# Designing a minibinder against an Acidobacteriota PBP domain-containing protein

The target is a PBP domain-containing protein from Acidobacteriota.

Target sequence: MACSSRRPSPSKDAMARPATFCLRFAMAVITLAGATLSFAQTAQDVAVIVHPKNTVDNLTMADLAKIFRGERQYWRSNLPVLVLLRSSGSHEREVLLRNVFHMTESEYKQYWVSKIMRAEATSPPTDLYSNGMAKEGVASIPGSIACISAADLRPGVKVVRINGHLPGEPGYPLH

Starting binder: SREEELENYLREVQKYLEKGDFDNANKYMLRYLKALERFGIEFDAAKEYSEFLKKVREYQAKQ

Predicted structure:
Amino acid sequence: MACSSRRPSPSKDAMARPATFCLRFAMAVITLAGATLSFAQTAQDVAVIVHPKNTVDNLTMADLAKIFRGERQYWRSNLPVLVLLRSSGSHEREVLLRNVFHMTESEYKQYWVSKIMRAEATSPPTDLYSNGMAKEGVASIPGSIACISAADLRPGVKVVRINGHLPGEPGYPLH
Amino acid sequence: SREEELENYLREVQKYLEKGDFDNANKYMLRYLKALERFGIEFDAAKEYSEFLKKVREYQAKQ
């Protein structure tokens, strides 16, 4: 972890001493708390990753929803889309359901049952049990797309902008 | 040999699927696909991986 020592902010007592030094300490504490908060928010951000050879650079939230619902089946290059979805109960799954699908887990399962009953799909996406599994798949399969916590990013995959933003930037929507 | 390497990866995939160790099954499946690419054997990566994921789903359902 890049942040050094952390302490809960226990009291106002650290701010009670000479006004000039208290103001400087208060500013330092606020800056440190702000940096800590920003770092923690970045750790909660969910990155969208694709294969490095995929030319996509940005997706709107609407585009992302079409891809994950199986409504967009090909990239502009005619490469087939392969959605790699994290398992029920994962942070990544919860973020997608809340922010992209606007569905509960139960509603999401019913969505796929309906598509299968209408012969619009043969099966729901398979659950991936780890971000490692998702990263390895994306790094290996040219048309694949997945969502993983930004904290688990590593070289070998391409991070896609969502509504023009990367994880950690103000306005990034997936957290 | 190349055939022995490919057979070994598929054997490991099947072994880990039966154990319910889907992380390791996935690693060996991807090693298999990478070996196909390395050997210049033509294959559809998305199709092969999708079929593997369908098998994973089948094994998950057997819990």
């Amino acid at each position: 972890m890049a942040c050094s020592s952390r302490r809960p902010s226990p009291s106002k007592d650290a701010m009670a001493r000479p006004a000039t030094f208290c103001l400087r300490f208060a500013m330092a504490v606020i800056t440190l708390a702000g940096a800590t908060l920003s770092f923690a928010q970045t750790a909660q951000d969910v990155a969208v990753i694709v294969h490095p050879k995929n030319t996509v650079d940005n997706l709107t939230m609407a585009d992302l929803a079409k891809i994950f619902r199986g409504e967009r089946q090909y990239w502009r290059s005619n490469l087939p889309v392969l959605v790699l979805l994290r398992s029920s109960g994962s942070h990544e799954r919860e973020v997608l359901l809340r922010n992209v699908f606007h569905m509960t887990e139960s509603e999401y399962k019913q969505y796929w049952v309906s598509k299968i009953m209408r012969a619009e799909a043969t099966s729901p996406p398979t659950d991936l049990y780890s971000n490692g599994m998702a990263k390895e798949g994306v790094a290996s399969i040219p048309g694949s797309i997945a969502c993983i916590s930004a904290a688990d990013l590593r070289p070998g995959v391409k991070v896609v902008r969502i509504n023009g933003h990367l994880p950690g930037e103000p306005g990034y929507p997936l957290h | 040999s190349r055939e022995e390497e490919l057979e070994n990866y598929l054997r490991e995939v099947q072994k880990y699927l039966e154990k319910g160790d889907f992380d390791n099954a996935n690693k060996y499946m991807l090693r298999y696909l990478k070996a196909l690419e390395r050997f210049g054997i033509e294959f559809d990566a998305a199709k092969e991986y999708s079929e593997f994921l369908k098998k994973v789903r089948e094994y998950q359902a057997k819990q």

Nothing here has been measured: all structures and effects on binding are a model's predictions.

## Around the target's Y129 loop and neighboring helix

Binder V56, in helix 3, has no steady contact with the target. What does V56A do?

The mutation is predicted to impair binding, so the starting design remains the parent, the best design so far and the basis for the next trial. A56 only grazes target Y129, and the contacts do not explain the loss.

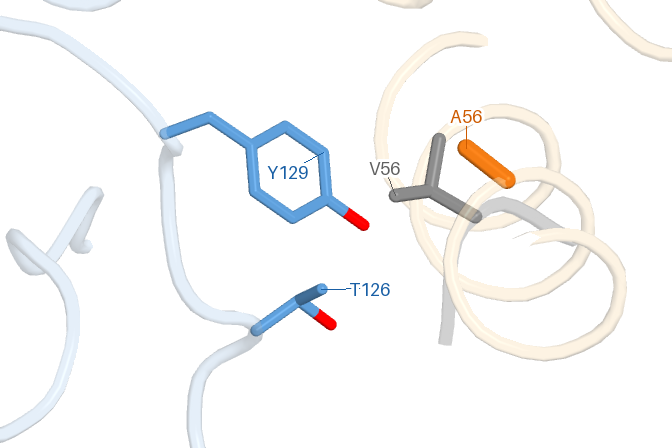
V56A is shown near target T126 and Y129, with the old side chain gray, the new one orange and target residues blue. Each close-up shows one of several predicted models, with close polar atoms joined by dashes; the text follows the consensus of the predictions, so the two can differ.

Binder R57 brushes target P125, T126 and D127, while the terminal Q63 has no lasting contact. How do R57L and Q63A fare together?

The modelled interface deteriorates, and both are dropped. L57 rests against target Y129, and A63 stays free. Arginine may suit this loop's polar groups better, but neither mutation is tested alone.

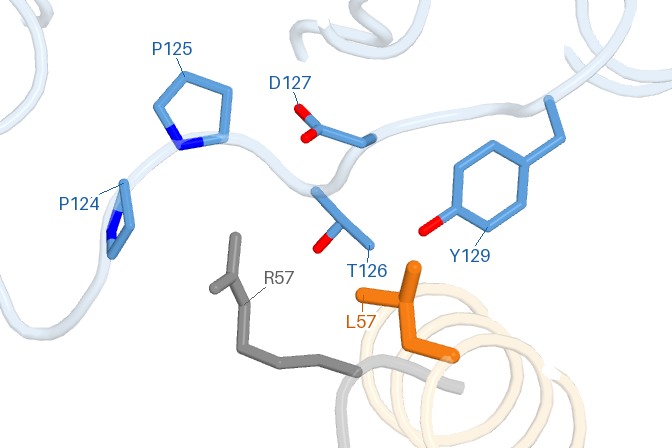
R57L is shown with target P124 through D127 and Y129.

In helix 2, binder L30 lies against target E136 and S140. What follows from L30M?

By the model, the variant is less likely to bind, and L30 stays. No reliable pose emerges. Flexible methionine perhaps fits the target's helix less well than branched leucine.

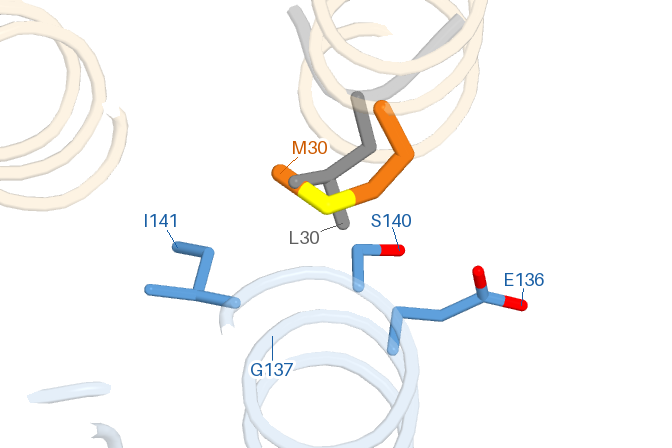
L30M is shown with target E136, G137, S140 and I141.

Binder L53 packs against target T126 and L128, and Q60 against Y129. What happens with L53W and Q60M?

The modelled interface improves, and this variant becomes the parent. W53 keeps leucine's partners and adds target Y129 and M133, while M60 still meets Y129. Binder K27 gains a salt bridge to target E136 and L30 reaches G137 and I141, although binder N26 loses M133 and Y49 loses G137. The large ring may bury more surface, but the credit belongs to the pair.

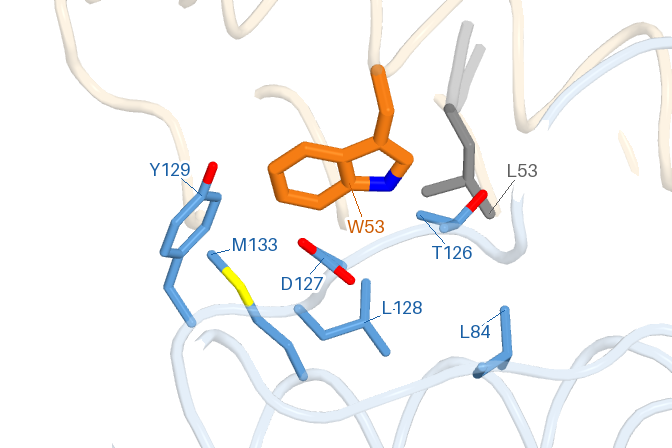
L53W is shown with target L84, T126 through Y129 and M133.

## Between target L82 and T126

Binder A46, in helix 3, lightly touches target L82. What is the effect of A46K?

It is predicted to impair binding severely, and the parent keeps alanine. The model cannot place the variant with confidence, so there are no contacts to explain why.

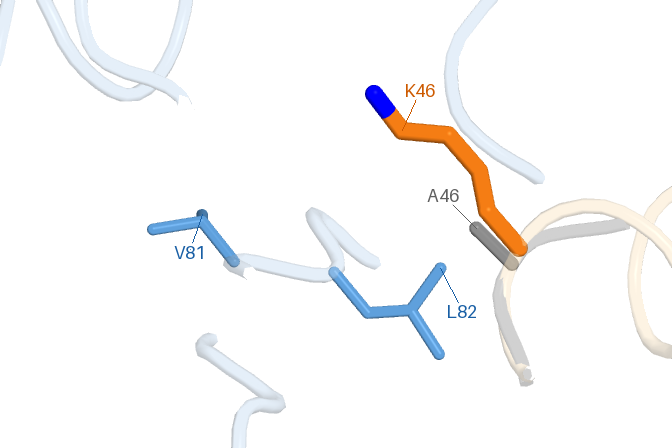
A46K is overlaid on the parent's pose beside target V81 and L82.

Binder S50 grazes target S123 and T126, and M60 lies on Y129. How does S50N fare alongside the reversion M60Q?

The pair is predicted to improve binding and is carried forward. N50 forms a hydrogen bond with target T126, and Q60 forms one with Y129. Amides plausibly suit these partners, which both offer polar groups, though either mutation could account for the gain.

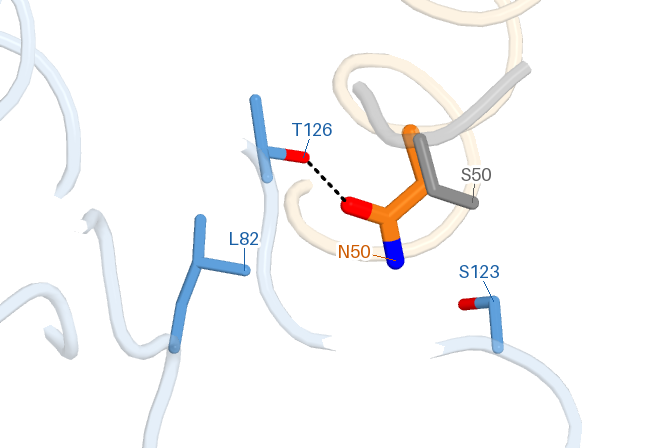
S50N is shown with target L82, S123 and T126.

The parent now carries N50, W53 and Q60, and its A46 still just reaches target L82. What does A46K do here?

This time the design is more likely to bind, by the model, and K46 is kept. It packs against target V81 and L82 and hydrogen-bonds to the V81 backbone. Lysine offers both a nonpolar stem and an amine that can donate to a backbone carbonyl. The two parents given A46K differ only at positions 50 and 60, so its value appears to depend on those residues.

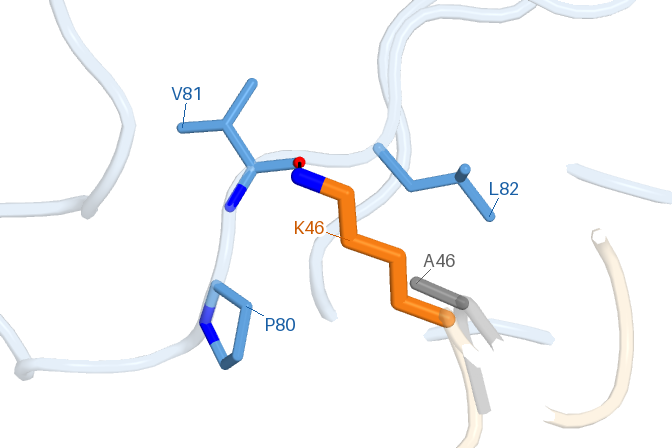
A46K is shown with target P80, V81 and L82.

## Target Y129, S130 and the binder's periphery

Binder D23, in helix 2, makes only glancing contact with target M133 in this parent. What comes of D23W?

Predicted binding suffers greatly, and D23 stays. The variant has no dependable pose. A bulky ring may fit poorly where a small, charged side chain sat.

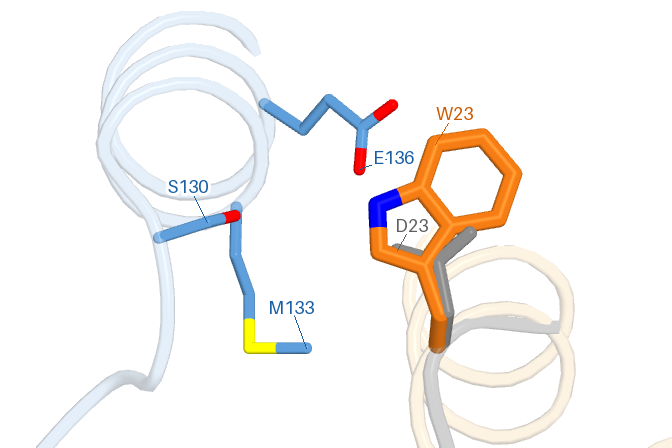
D23W is overlaid on the parent's pose near target S130, M133 and E136.

Binder W53 covers target T126, L128, Y129 and M133, while Q60 packs against Y129 and hydrogen-bonds to it. What do W53L and Q60H do?

They are predicted to improve binding, and both enter the parent. L53 holds target T126 and L128, and H60 lies against Y129. Binder D23 gains a hydrogen bond to target S130, N26 gains one to the M133 backbone, and V56 now meets Y129. Binder L33, K46 and Y49 lose packing with target I141, V81 and L82, respectively. The smaller leucine may let helix 2 settle differently, but histidine's share is unknown.

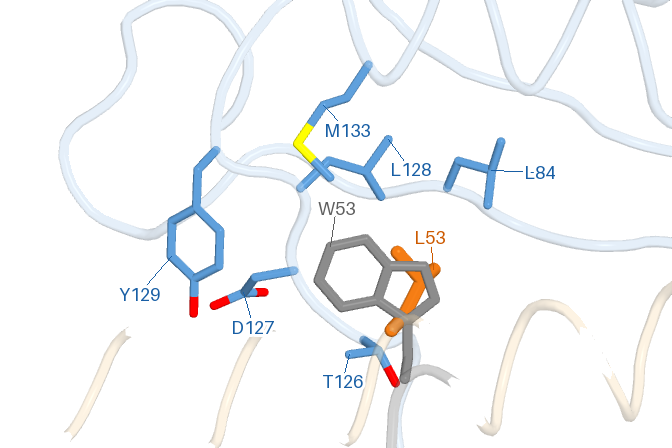
W53L is shown with target L84, T126 through Y129 and M133.

Binder K15, in helix 1, has no steady partner on the target. How does K15Y fare?

The modelled interface is essentially unchanged, and the parent keeps lysine. Y15 finds no partner either, which probably explains the indifference.

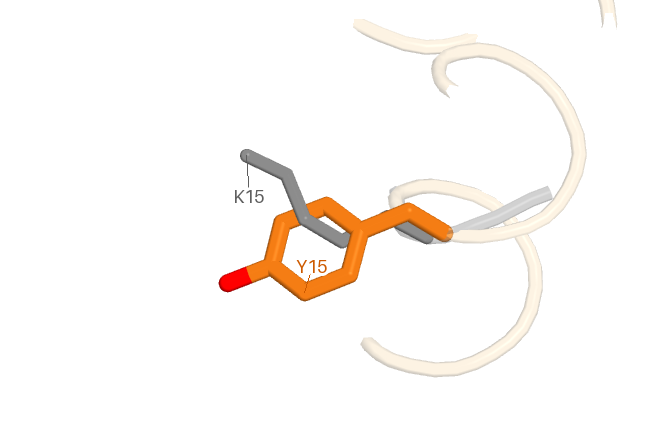
K15Y is shown with no target residue close enough to draw.

## Along the binder's helix 3

Binder K46 hydrogen-bonds to the target's V81 backbone and packs against L82, while H60 rests on Y129. What happens with K46D and H60Q?

The variant is far less likely to bind, by the model, and is discarded. Its placement is uncertain. Aspartate is short and cannot donate lysine's hydrogen bond, making it the likelier cause, since Q60 served in earlier parents. The trial does not separate the two, however.

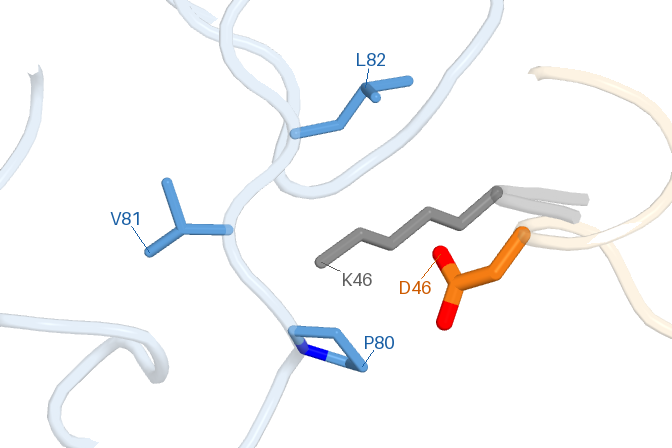
K46D is overlaid on the parent's pose beside target P80, V81 and L82.

Binder K54 skims target T126, and H60 contacts Y129. What is the result of K54L with H60I?

The modelled interface deteriorates sharply, so neither is kept. L54 has no steady contact, I60 still packs against target Y129, and binder N50 regains a hydrogen bond to target T126. These contacts do not account for so large a loss.

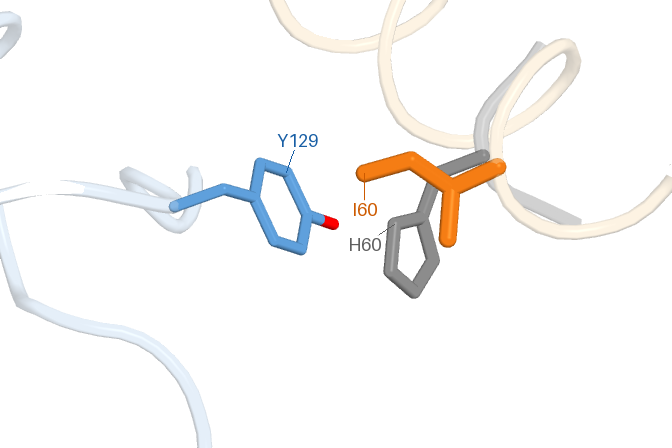
H60I is shown with target Y129.

Binder K46 engages the target's V81 backbone and L82, while N50 only brushes L82 in this parent. How do K46I and N50R fare?

Together they are predicted to impair binding greatly, and the parent stands. I46 packs against target P80 and L82, and R50 against L82. Isoleucine's side chain cannot form the hydrogen bond to V81, and arginine brings a charge to a nonpolar residue. Either could be costly.

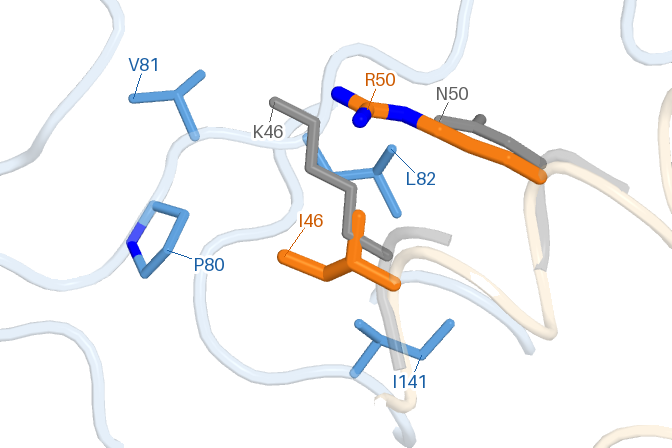
K46I and N50R are shown with target P80, V81, L82 and I141.

Binder Y49 sits against target L84 and I141. What does Y49L do?

By the model, binding becomes much less likely, and Y49 is retained. No convincing pose is found. Leucine is hydrophobic but probably lacks the reach and broad ring needed to span these two target side chains.

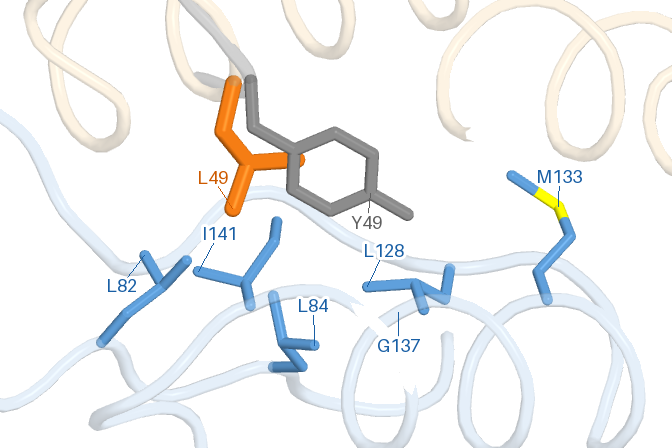
Y49L is overlaid on the parent's pose among target L82, L84, L128, M133, G137 and I141.

## The binder's helix 2

Binder F22 packs against target M133, and D23 hydrogen-bonds to S130. What follows from F22Q and D23M?

The pair is predicted to impair binding badly and is dropped. The model settles on no reliable arrangement. The mutations put a polar group beside a methionine and a nonpolar one beside a serine, so both may be mismatched.

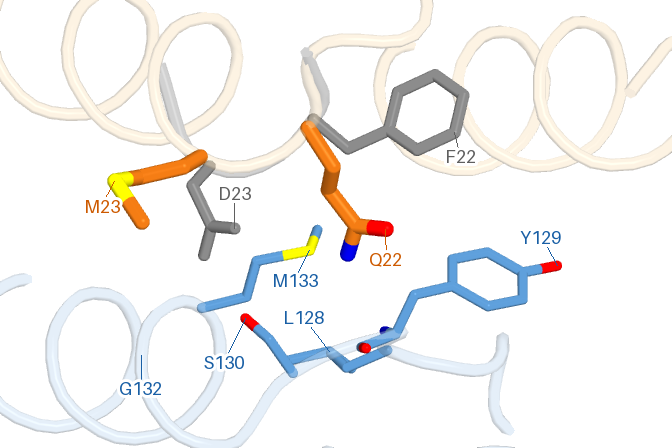
F22Q and D23M are overlaid on the parent's pose near target Y129, S130 and M133.

Binder D23 bonds to target S130, while L30 lies across E136, G137, S140 and I141. What about D23K with L30F?

The modelled interface deteriorates greatly, and the parent is unchanged. The binder adopts a different pose, with K23 hydrogen-bonded to the target's V81 backbone and F30 against T126 and L128. The reversed charge, the added bulk or both may disfavor the original fit.

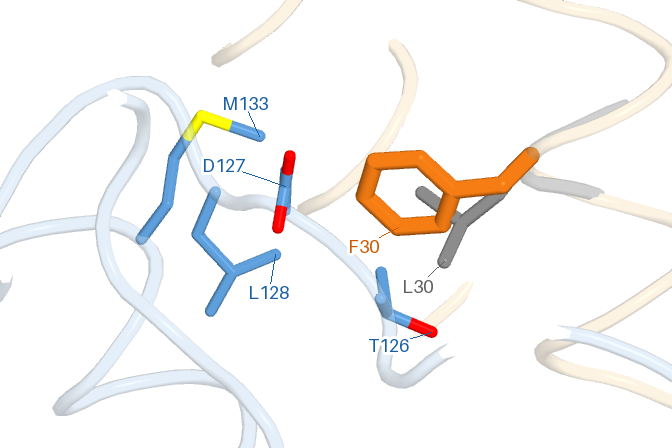
L30F is shown with the parent overlaid on the new pose, near target T126, D127, L128 and M133.

## The patch around target L82

Binder K34, in helix 2, leans on target S140, and N50 grazes L82. How do K34L and N50D fare?

This design is far less likely to bind, by the model, and is set aside. The contacts change little: L34 still meets target S140, and D50 brushes L82 and T126. Removing a positive charge while adding a negative one might be responsible.

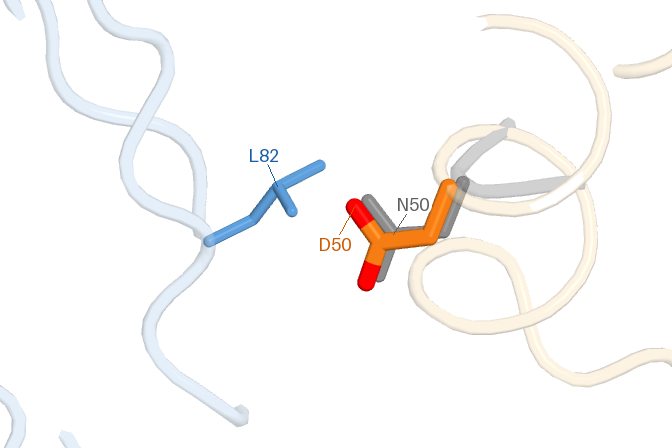
N50D is shown with target L82.

Binder R2 in helix 1 and M29 in helix 2 have no steady target contacts, and N50 just reaches target L82. What do R2E, M29F and N50I do?

The modelled interface improves, and all three join the parent. I50 packs against target L82, binder Y49 regains target G137, and E2 and F29 make no lasting contact. Pairing isoleucine with leucine is a plausible hydrophobic gain, though the other mutations could act through the binder's fold.

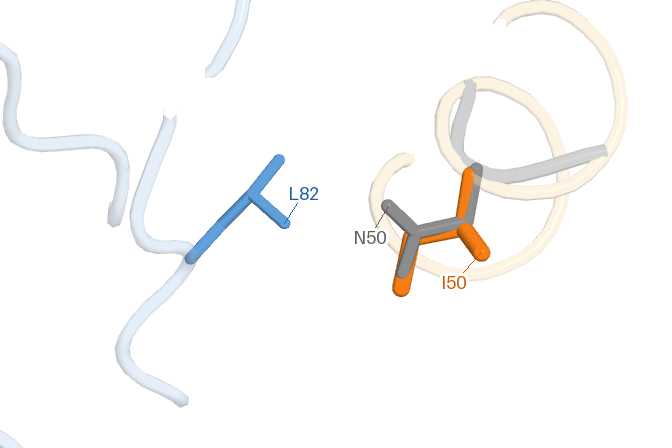
N50I is shown with target L82.

Binder K46 still bonds to the target's V81 backbone and rests against L82. What is the effect of K46W?

It is predicted to impair binding severely, so lysine stays. W46 packs against target P80 and L82 without the bond to V81. As with isoleucine, extra nonpolar contact seems a poor substitute for that hydrogen bond.

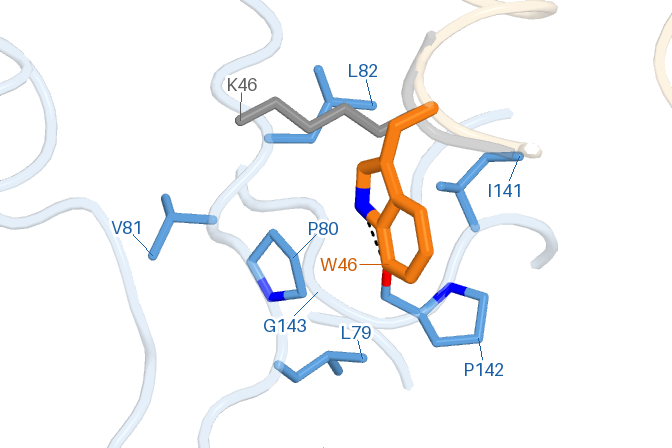
K46W is shown with target L79 through L82 and I141 through G143.

## What this target wants from a binder

The best design overall carries R2E, M29F, A46K, S50I and Q60H. By the model, it is far more likely to bind than the starting design, and its interface is predicted with confidence.

Final binder: SEEEELENYLREVQKYLEKGDFDNANKYFLRYLKALERFGIEFDAKKEYIEFLKKVREYHAKQ

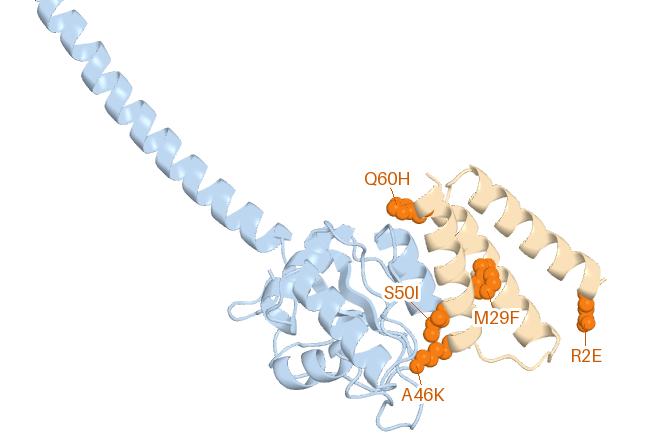
The final complex is shown with the target pale blue, the binder pale orange and the side chains that differ from the start as orange spheres.

On the binder's helix 3, the predictions favor a largely hydrophobic stripe: aromatic Y49 against target L84, G137 and I141, aliphatic I50 against L82, and L53 against T126 and L128. Binder V56 and H60 extend it to target Y129. At binder position 46 they favor a lysine that reaches the target's V81 backbone, although that benefit depends on the rest of the helix.

On helix 2, they favor aromatic F22 against target M133, small polar D23 and N26 bonding to S130 and the M133 backbone, K27 beside E136, and leucine at position 30 against E136, S140 and I141. Support for binder F22, I50, L53 and H60 comes from combined mutations, and N26 and K27 are never varied.

The predictions argue against shrinking binder Y49 or V56, putting methionine at 30, placing a bulky residue at 23, or trading K46 for an acidic or hydrophobic side chain. Added packing does not reliably improve predicted binding, particularly where it costs a hydrogen bond.